# Fitting a nanobody to a C-type lectin domain

How can a binder cover a cluster of charged and polar side chains and make up for the water it displaces? This site on a C-type lectin domain-containing protein from Boreoeutheria poses that problem: a helix displays two carboxylates, an arginine and a tyrosine beside polar loops. All structures here are modelled, and each effect on binding is computed rather than measured.

Target sequence: MVAEVDSRGSHQHHSSSREHSHEAICFVCNTCPEKWINFQRKCYYFGKGTKQWVHARYACEDMEGQLVSIHSLEEQDFLTKHASHTGSWIGLRNLDLKGEFVWVDGSHVDYSNWAPGEPTSRSQGEDCVMMRGSGHWNDAFCDRELGAWVCDRLATCTPPASEGSAESVGPDSRRGPDGRLPAPSAPLHS

Starting nanobody: QVQLQESGGGLVQSGGSLRLSCAASRNISDFSIMGWYRQAPGNQRELVASIYDDGYIQYVDSVKGRFTISRDIAENTVYLQMNSLNPEDTAVYYCKGVLSLRYGAVSYWGKGTQVTVSS

Predicted starting complex, target first:
Amino acid sequence: MVAEVDSRGSHQHHSSSREHSHEAICFVCNTCPEKWINFQRKCYYFGKGTKQWVHARYACEDMEGQLVSIHSLEEQDFLTKHASHTGSWIGLRNLDLKGEFVWVDGSHVDYSNWAPGEPTSRSQGEDCVMMRGSGHWNDAFCDRELGAWVCDRLATCTPPASEGSAESVGPDSRRGPDGRLPAPSAPLHS
Amino acid sequence: QVQLQESGGGLVQSGGSLRLSCAASRNISDFSIMGWYRQAPGNQRELVASIYDDGYIQYVDSVKGRFTISRDIAENTVYLQMNSLNPEDTAVYYCKGVLSLRYGAVSYWGKGTQVTVSS
């Protein structure tokens, strides 16, 4: 936030303040690509298709997201309502340092929803984390195949006061140099 | 800002070979995914090959056995060796690199290099 530090009190121009009010438009950060679902300032992709944890991670990254990180009860409730009842990979994993679970996006681990008795830190090789249909988490072998996985990414911001109001469709920026849409629901690379 | 620069495209007769190179402005070991895509006129851009940071490699079926993706960290370059070329391989070939960042990933694309296979 750039504080407009014009405490000089020079009363330069009321037009100055008007220009700043135009520049200080409130952005709305809830726009998501097709097939992604918005919640708060993030977009979520509920992937289907059998994958080991690392392949789910790559699928998310190929769509410019990451395996989901979860930071509040409200976010968890949203995920529980939308996620597969058969279990989904999420972005928490144990580091090679043993016993320290971290989000793959590097965000702080400030919320947890472990099922009772989880994680089973004494179990060998269960270094990856899945979310059950109930929303509770358990650790699992990273080479286990699950039929679902969840990605997130930041939502795109748009000005709330728009002159054209229609973002008319077809934003060039999301197509890269080739004009290709983001990966479809089935990742091309797995 | 990351820059990817393709080279090695050109005109080649059917049955011939080409080797594409993609030079990166940052250490290619930083990318979780590097890959080659191609786009023929009137078509969508399609995956050709990817190499992942764990060494896993993926090819589209139409190029398996003919194309080989590799990387050379010391040269900071990703390669696509294309053998047994046929006219259906004619396209602009693009290099893609994916960086994992906080709260997502970012894709970077080269400007492309034309490959034309004459019959």

Numbering is sequential along each chain, not by an antibody scheme. Initially, the nanobody's CDR1 and CDR2 meet the target helix at R57, Y58, E61 and D62, while CDR3 reaches both the helix and target loop residues E64, Q66 and S107. Every substitution is made in the parent sequence, meaning the best nanobody so far.

## 1. Y103→F

Does CDR3 need the hydroxyl that Y103→F removes?

Computed binding holds steady, and the parent sequence is kept. Both rings rest against target S107, and in a shifted pose F103 makes a backbone hydrogen bond with target D105. The hydroxyl appears dispensable.

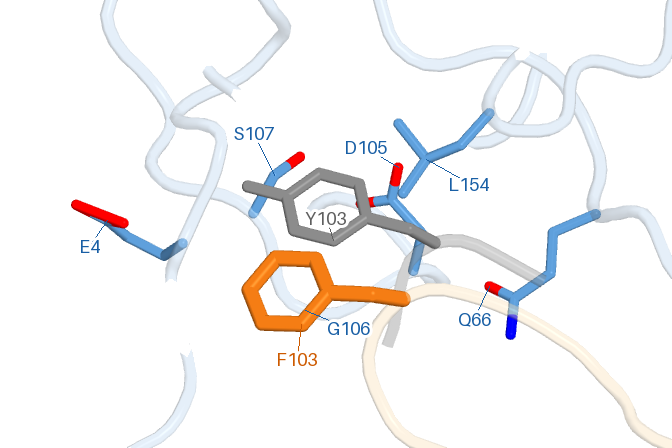
Y103→F, with the old side chain gray, the new one orange, and target residues including D105 and S107 blue. Only one of the repeated predictions is pictured each time, with dashes for its possible hydrogen bonds; some don't hold up in repeat predictions, and the text doesn't count them.

## 2. Y103→E

What if Y103→E puts a charge there?

Computed binding goes down. The model cannot place this variant reliably, but glutamate may be a poor replacement for a ring lying against target S107, near acidic D105.

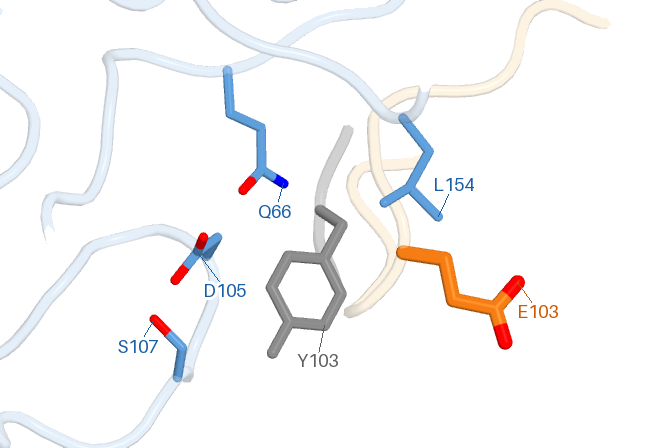
Y103→E, overlaid on the parent pose near target D105 and S107.

## 3. Y52→F and A105→K

How do Y52→F and A105→K act together?

They are expected to reduce affinity greatly. In the parent sequence, Y52 contacts target Y58, and A105 lies against target E61 and E64. Lysine might seem suited to those acids, but no dependable pose emerges, and this pair alone cannot assign blame.

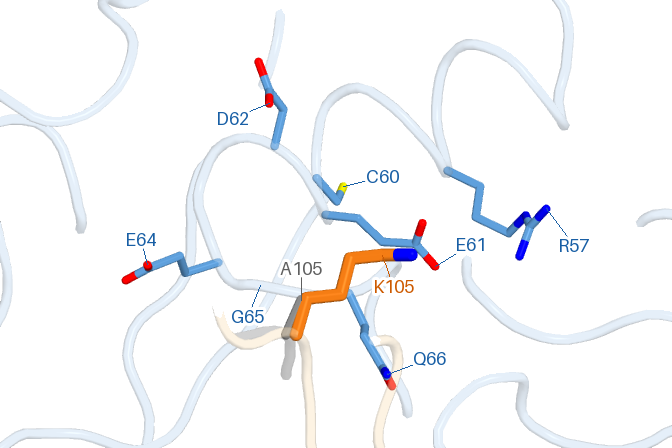
A105→K, overlaid on the parent pose near target E61 and E64.

## 4. S100→H

What follows when S100→H adds a ring to CDR3?

Computed binding goes down. Serine hydrogen-bonds to target E61. Histidine may be too bulky to do likewise here, although the variant's placement is uncertain.

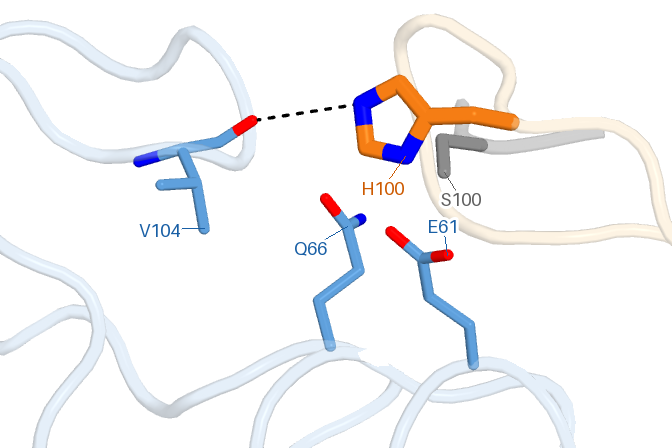
S100→H beside target E61, Q66 and V104.

## 5. S107→A

What does removing a binder hydroxyl through S107→A do?

It is expected to enhance affinity, and this variant becomes the parent sequence. Alanine gives up a side-chain hydrogen bond to target E64 but keeps the backbone bond and packing. Perhaps the lost bond never repaid the cost of stripping water from its partners.

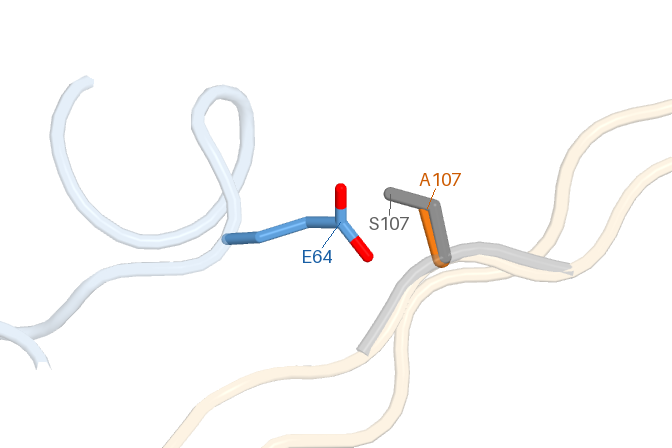
Binder S107→A beside target E64.

## 6. Y52→W and S100→K

What comes of enlarging two side chains with Y52→W and S100→K?

Computed binding goes down sharply. In the parent sequence, Y52 leans on target Y58, and S100 now hydrogen-bonds to target E61 and Q66. Either replacement could crowd its partners, but there is no trustworthy pose to check.

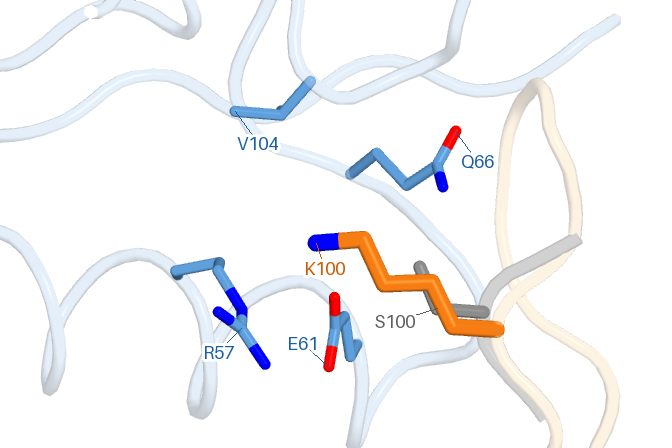
S100→K, overlaid on the parent pose near target E61 and Q66.

## 7. S100→L

How does the hydrophobic substitution S100→L fare?

It is expected to reduce affinity. The pose shifts, and leucine touches target E61 and Q66 without serine's hydrogen bonds. Covering those polar groups with hydrocarbon is probably a poor trade.

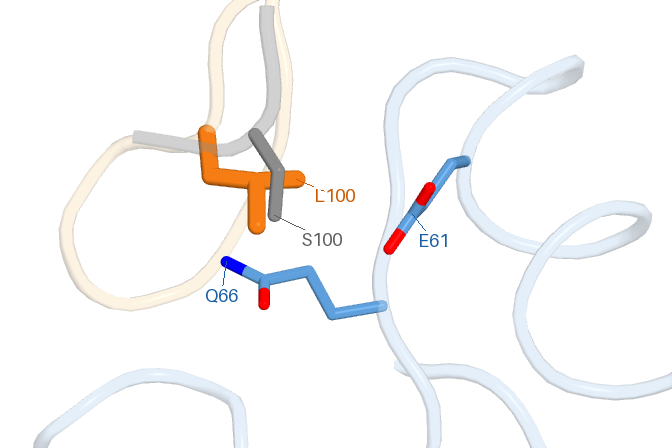
S100→L beside target E61 and Q66.

## 8. D53→E and K96→R

Do D53→E and K96→R matter, given that both preserve charge?

Computed binding goes up, and both join the parent sequence. In a shifted pose, E53 keeps the salt bridge to target R57 and the packing against Y58, but loses a hydrogen bond to the latter. R96, like lysine, bonds to the side chain and backbone of target D62. Longer reach may improve the charge pairing, though neither substitution can be credited separately.

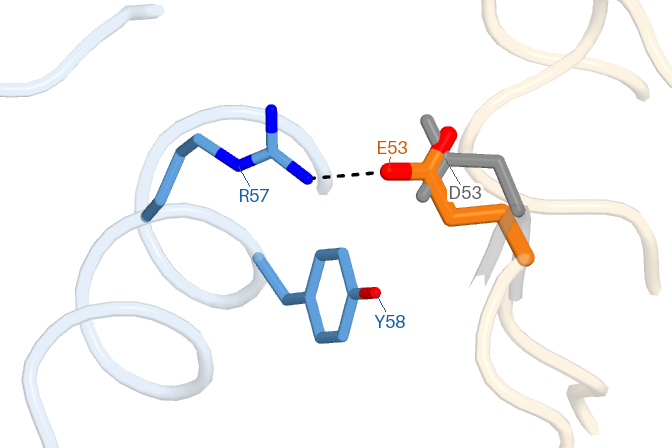
D53→E beside target R57 and Y58.

## 9. D54→S

Does CDR2 need the charge that D54→S removes?

Predicted affinity is essentially unchanged, so D54 stays. As the pose adjusts, serine still lies against target Y58 and hydrogen-bonds to it through the backbone, which may compensate for the lost side-chain bond.

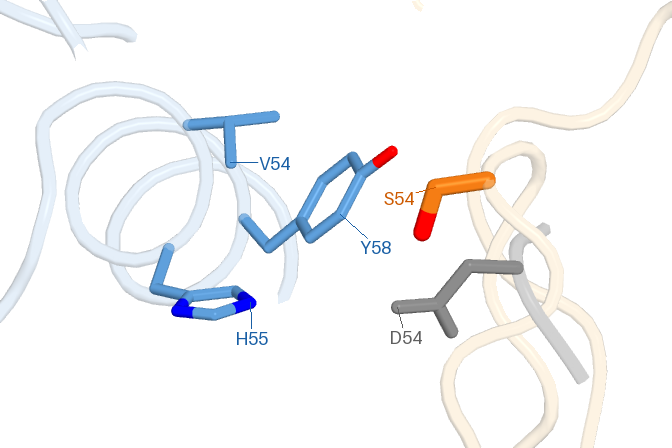
D54→S beside target V54, H55 and Y58.

## 10. G104→R

What happens when G104→R gives CDR3 a long, positive side chain?

Computed binding goes up substantially, and R104 enters the parent sequence. The pose shifts, yet the residue's contact remains a backbone hydrogen bond to target Q66, so contacts do not explain the gain. Arginine might restrain the loop or complement the site's acidity.

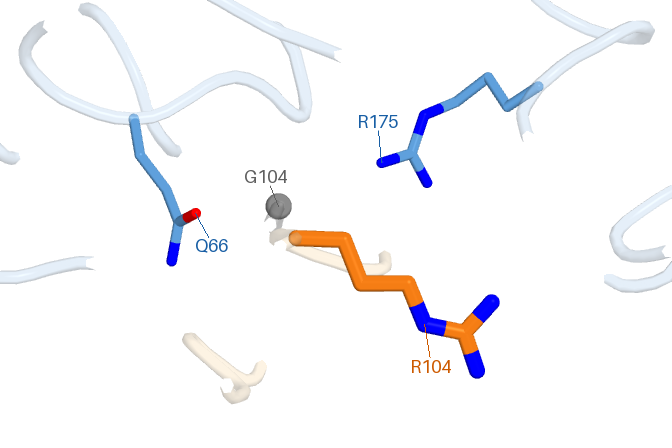
G104→R with target Q66 and R175.

## 11. S100→G and Y103→W

What results from shrinking one residue and enlarging another, with S100→G and Y103→W?

A large drop in affinity is predicted. Glycine loses the hydrogen bonds to target E61 and Q66, only grazing Q66 and L188. In the altered pose, tryptophan retains contacts with target D105 and S107 and adds G176 and P177. The missing serine bonds are a plausible cause, though not isolated here.

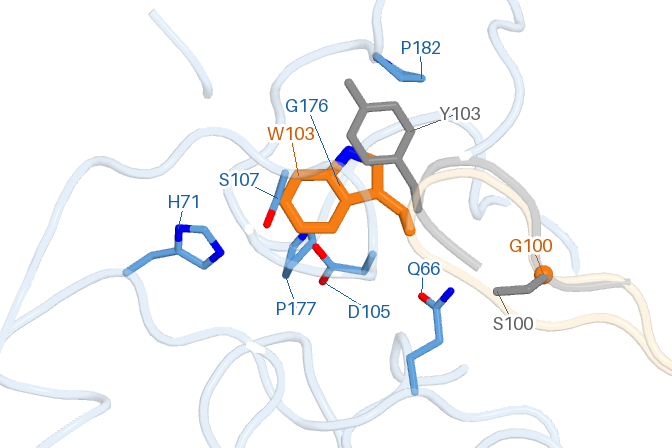
S100→G and Y103→W with target Q66, D105, S107, G176 and P177.

## 12. Y103→W

What does Y103→W do alone?

Computed binding stays about level, and Y103 is retained. Tryptophan keeps the contacts with target D105 and S107 and adds H71, while the pose shifts and binder R102 loses its hydrogen bond to target G106. This points to S100→G as the main liability in the preceding pair.

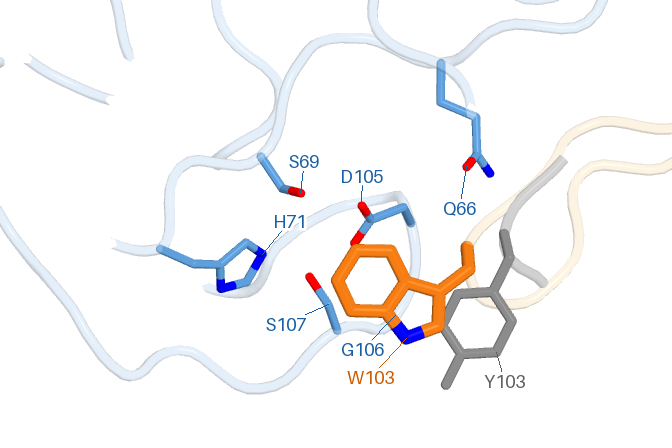
Y103→W with target H71, D105, G106 and S107.

## 13. R96→Y

How does exchanging charge for a ring through R96→Y turn out?

Computed binding goes down steeply. Tyrosine only brushes target D62 and R180, forfeiting arginine's salt bridge and hydrogen bond to D62. The pose moves, and binder D54 loses a hydrogen bond to target Y58. A positive partner for D62 appears important.

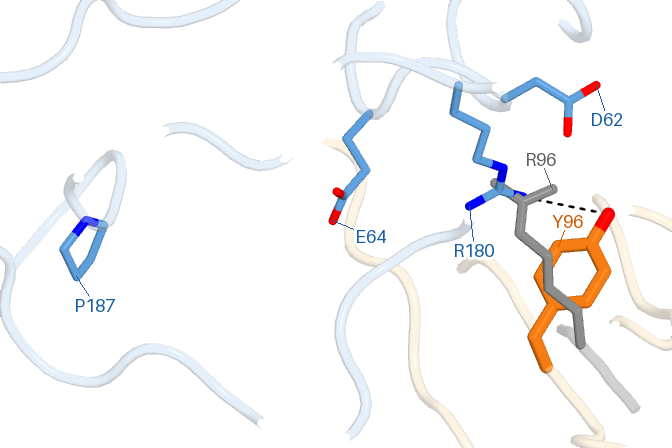
R96→Y with target D62, E64 and R180.

## 14. D54→F

What if D54→F offers target Y58 an aromatic neighbor?

The substitution is expected to reduce affinity. Aspartate's hydrogen bonds and packing with Y58 give way to glancing contact with target R57 and Y58 in a shifted pose. Since serine was tolerated, small size or polarity seems more important than charge.

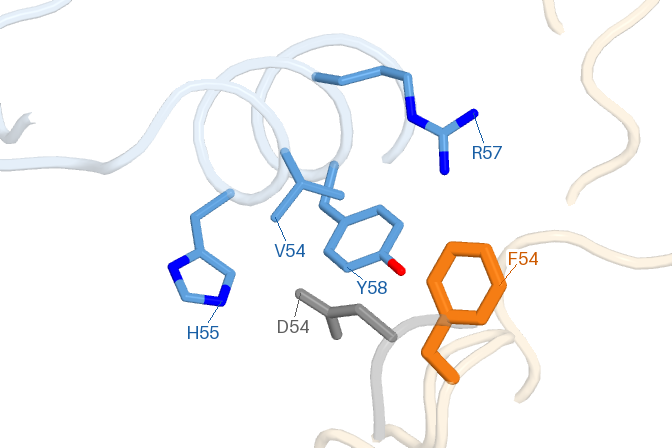
D54→F beside target R57 and Y58.

## 15. S32→Y and R102→V

What is the effect of pairing S32→Y in CDR1 with R102→V in CDR3?

Computed binding goes down markedly, and the nanobody adopts a different pose. Position 32 trades its hydrogen bond to target E61 for one to R57, plus packing against Y58. Valine loses arginine's hold on target G106 and finds no consistent partner. Either change could be responsible.

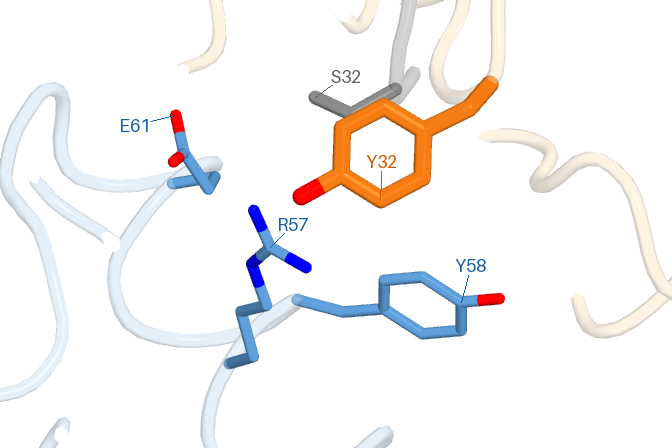
S32→Y with target R57, Y58 and E61.

## 16. A105→I

How does the interface respond to the added bulk of A105→I?

Affinity is expected to fall greatly. Isoleucine still touches target E61 and E64 and adds Q66, while binder Y52 gains contact with target D62. However, binder S100 and L101 lose their hydrogen bonds to Q66, and binder V98 leaves E61. The branched side chain seems to push CDR3 out of position.

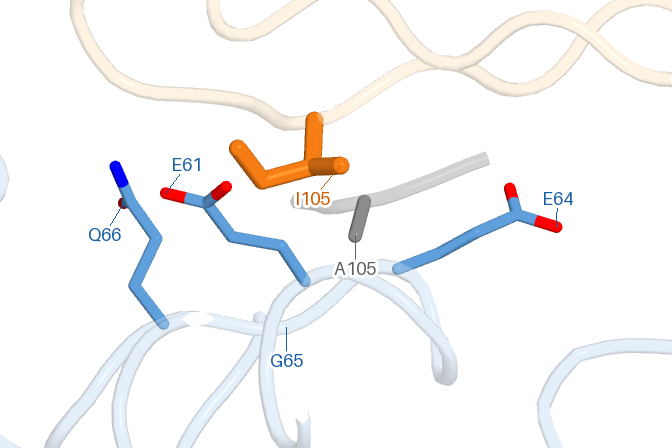
A105→I with target E61, E64 and Q66.

## 17. R96→V and S100→Y

What do R96→V and S100→Y do in combination?

Computed binding goes far down, and no reliable pose is found. The side chains that bonded to target D62, E61 and Q66 are gone. Earlier single substitutions suggest that both losses contribute.

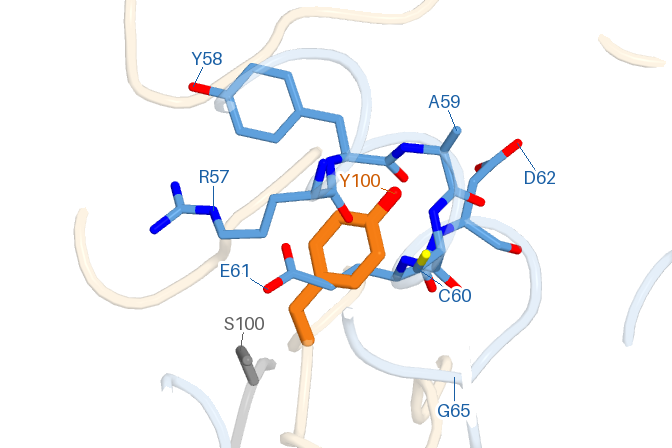
S100→Y, overlaid on the parent pose near target R57, E61 and D62.

## 18. Y52→F

What does Y52→F do by itself?

Computed binding is about the same, so the parent sequence stands. Despite a shift in pose, phenylalanine meets target Y58 as tyrosine did. This implicates A105→K in variant 3, although that variant had a different parent sequence.

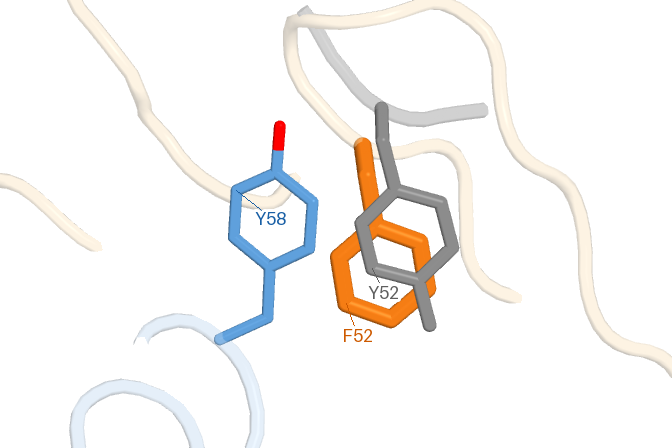
Y52→F beside target Y58.

## The resulting design

The best design is variant 10, carrying D53→E, K96→R, G104→R and S107→A. Its computed binding is far above that of the starting nanobody, and its interface is confidently modelled.

Final sequence: QVQLQESGGGLVQSGGSLRLSCAASRNISDFSIMGWYRQAPGNQRELVASIYEDGYIQYVDSVKGRFTISRDIAENTVYLQMNSLNPEDTAVYYCRGVLSLRYRAVAYWGKGTQVTVSS

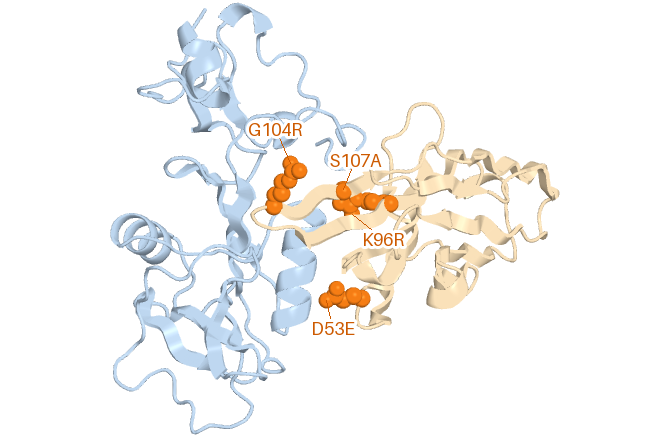
The final complex, with the target pale blue, the binder pale orange and the substituted side chains as orange spheres.

## What this target wants from a binder

Along the target helix, the predictions favor matched charges and compact hydrogen-bonding groups: a positive residue at binder position 96 for target D62, an acid at 53 for target R57, and serine at 100 for target E61 and nearby Q66. R96 and E53 are favored as a pair. Target Y58 is suited by tyrosine or phenylalanine at binder position 52 and a small polar residue at 54.

Toward the target loops, they favor an aromatic ring at binder position 103, arginine at 104, and alanine at 105 and 107. Binder S32 and R102 seem worth keeping, though they were only replaced together.

The predictions disfavor bulk at 54, 100 or 105, glycine at 100, glutamate at 103, and loss of the charge at 96. Extra contacts are not enough to raise computed binding when the polar bonds to target E61, D62 and Q66 are disrupted.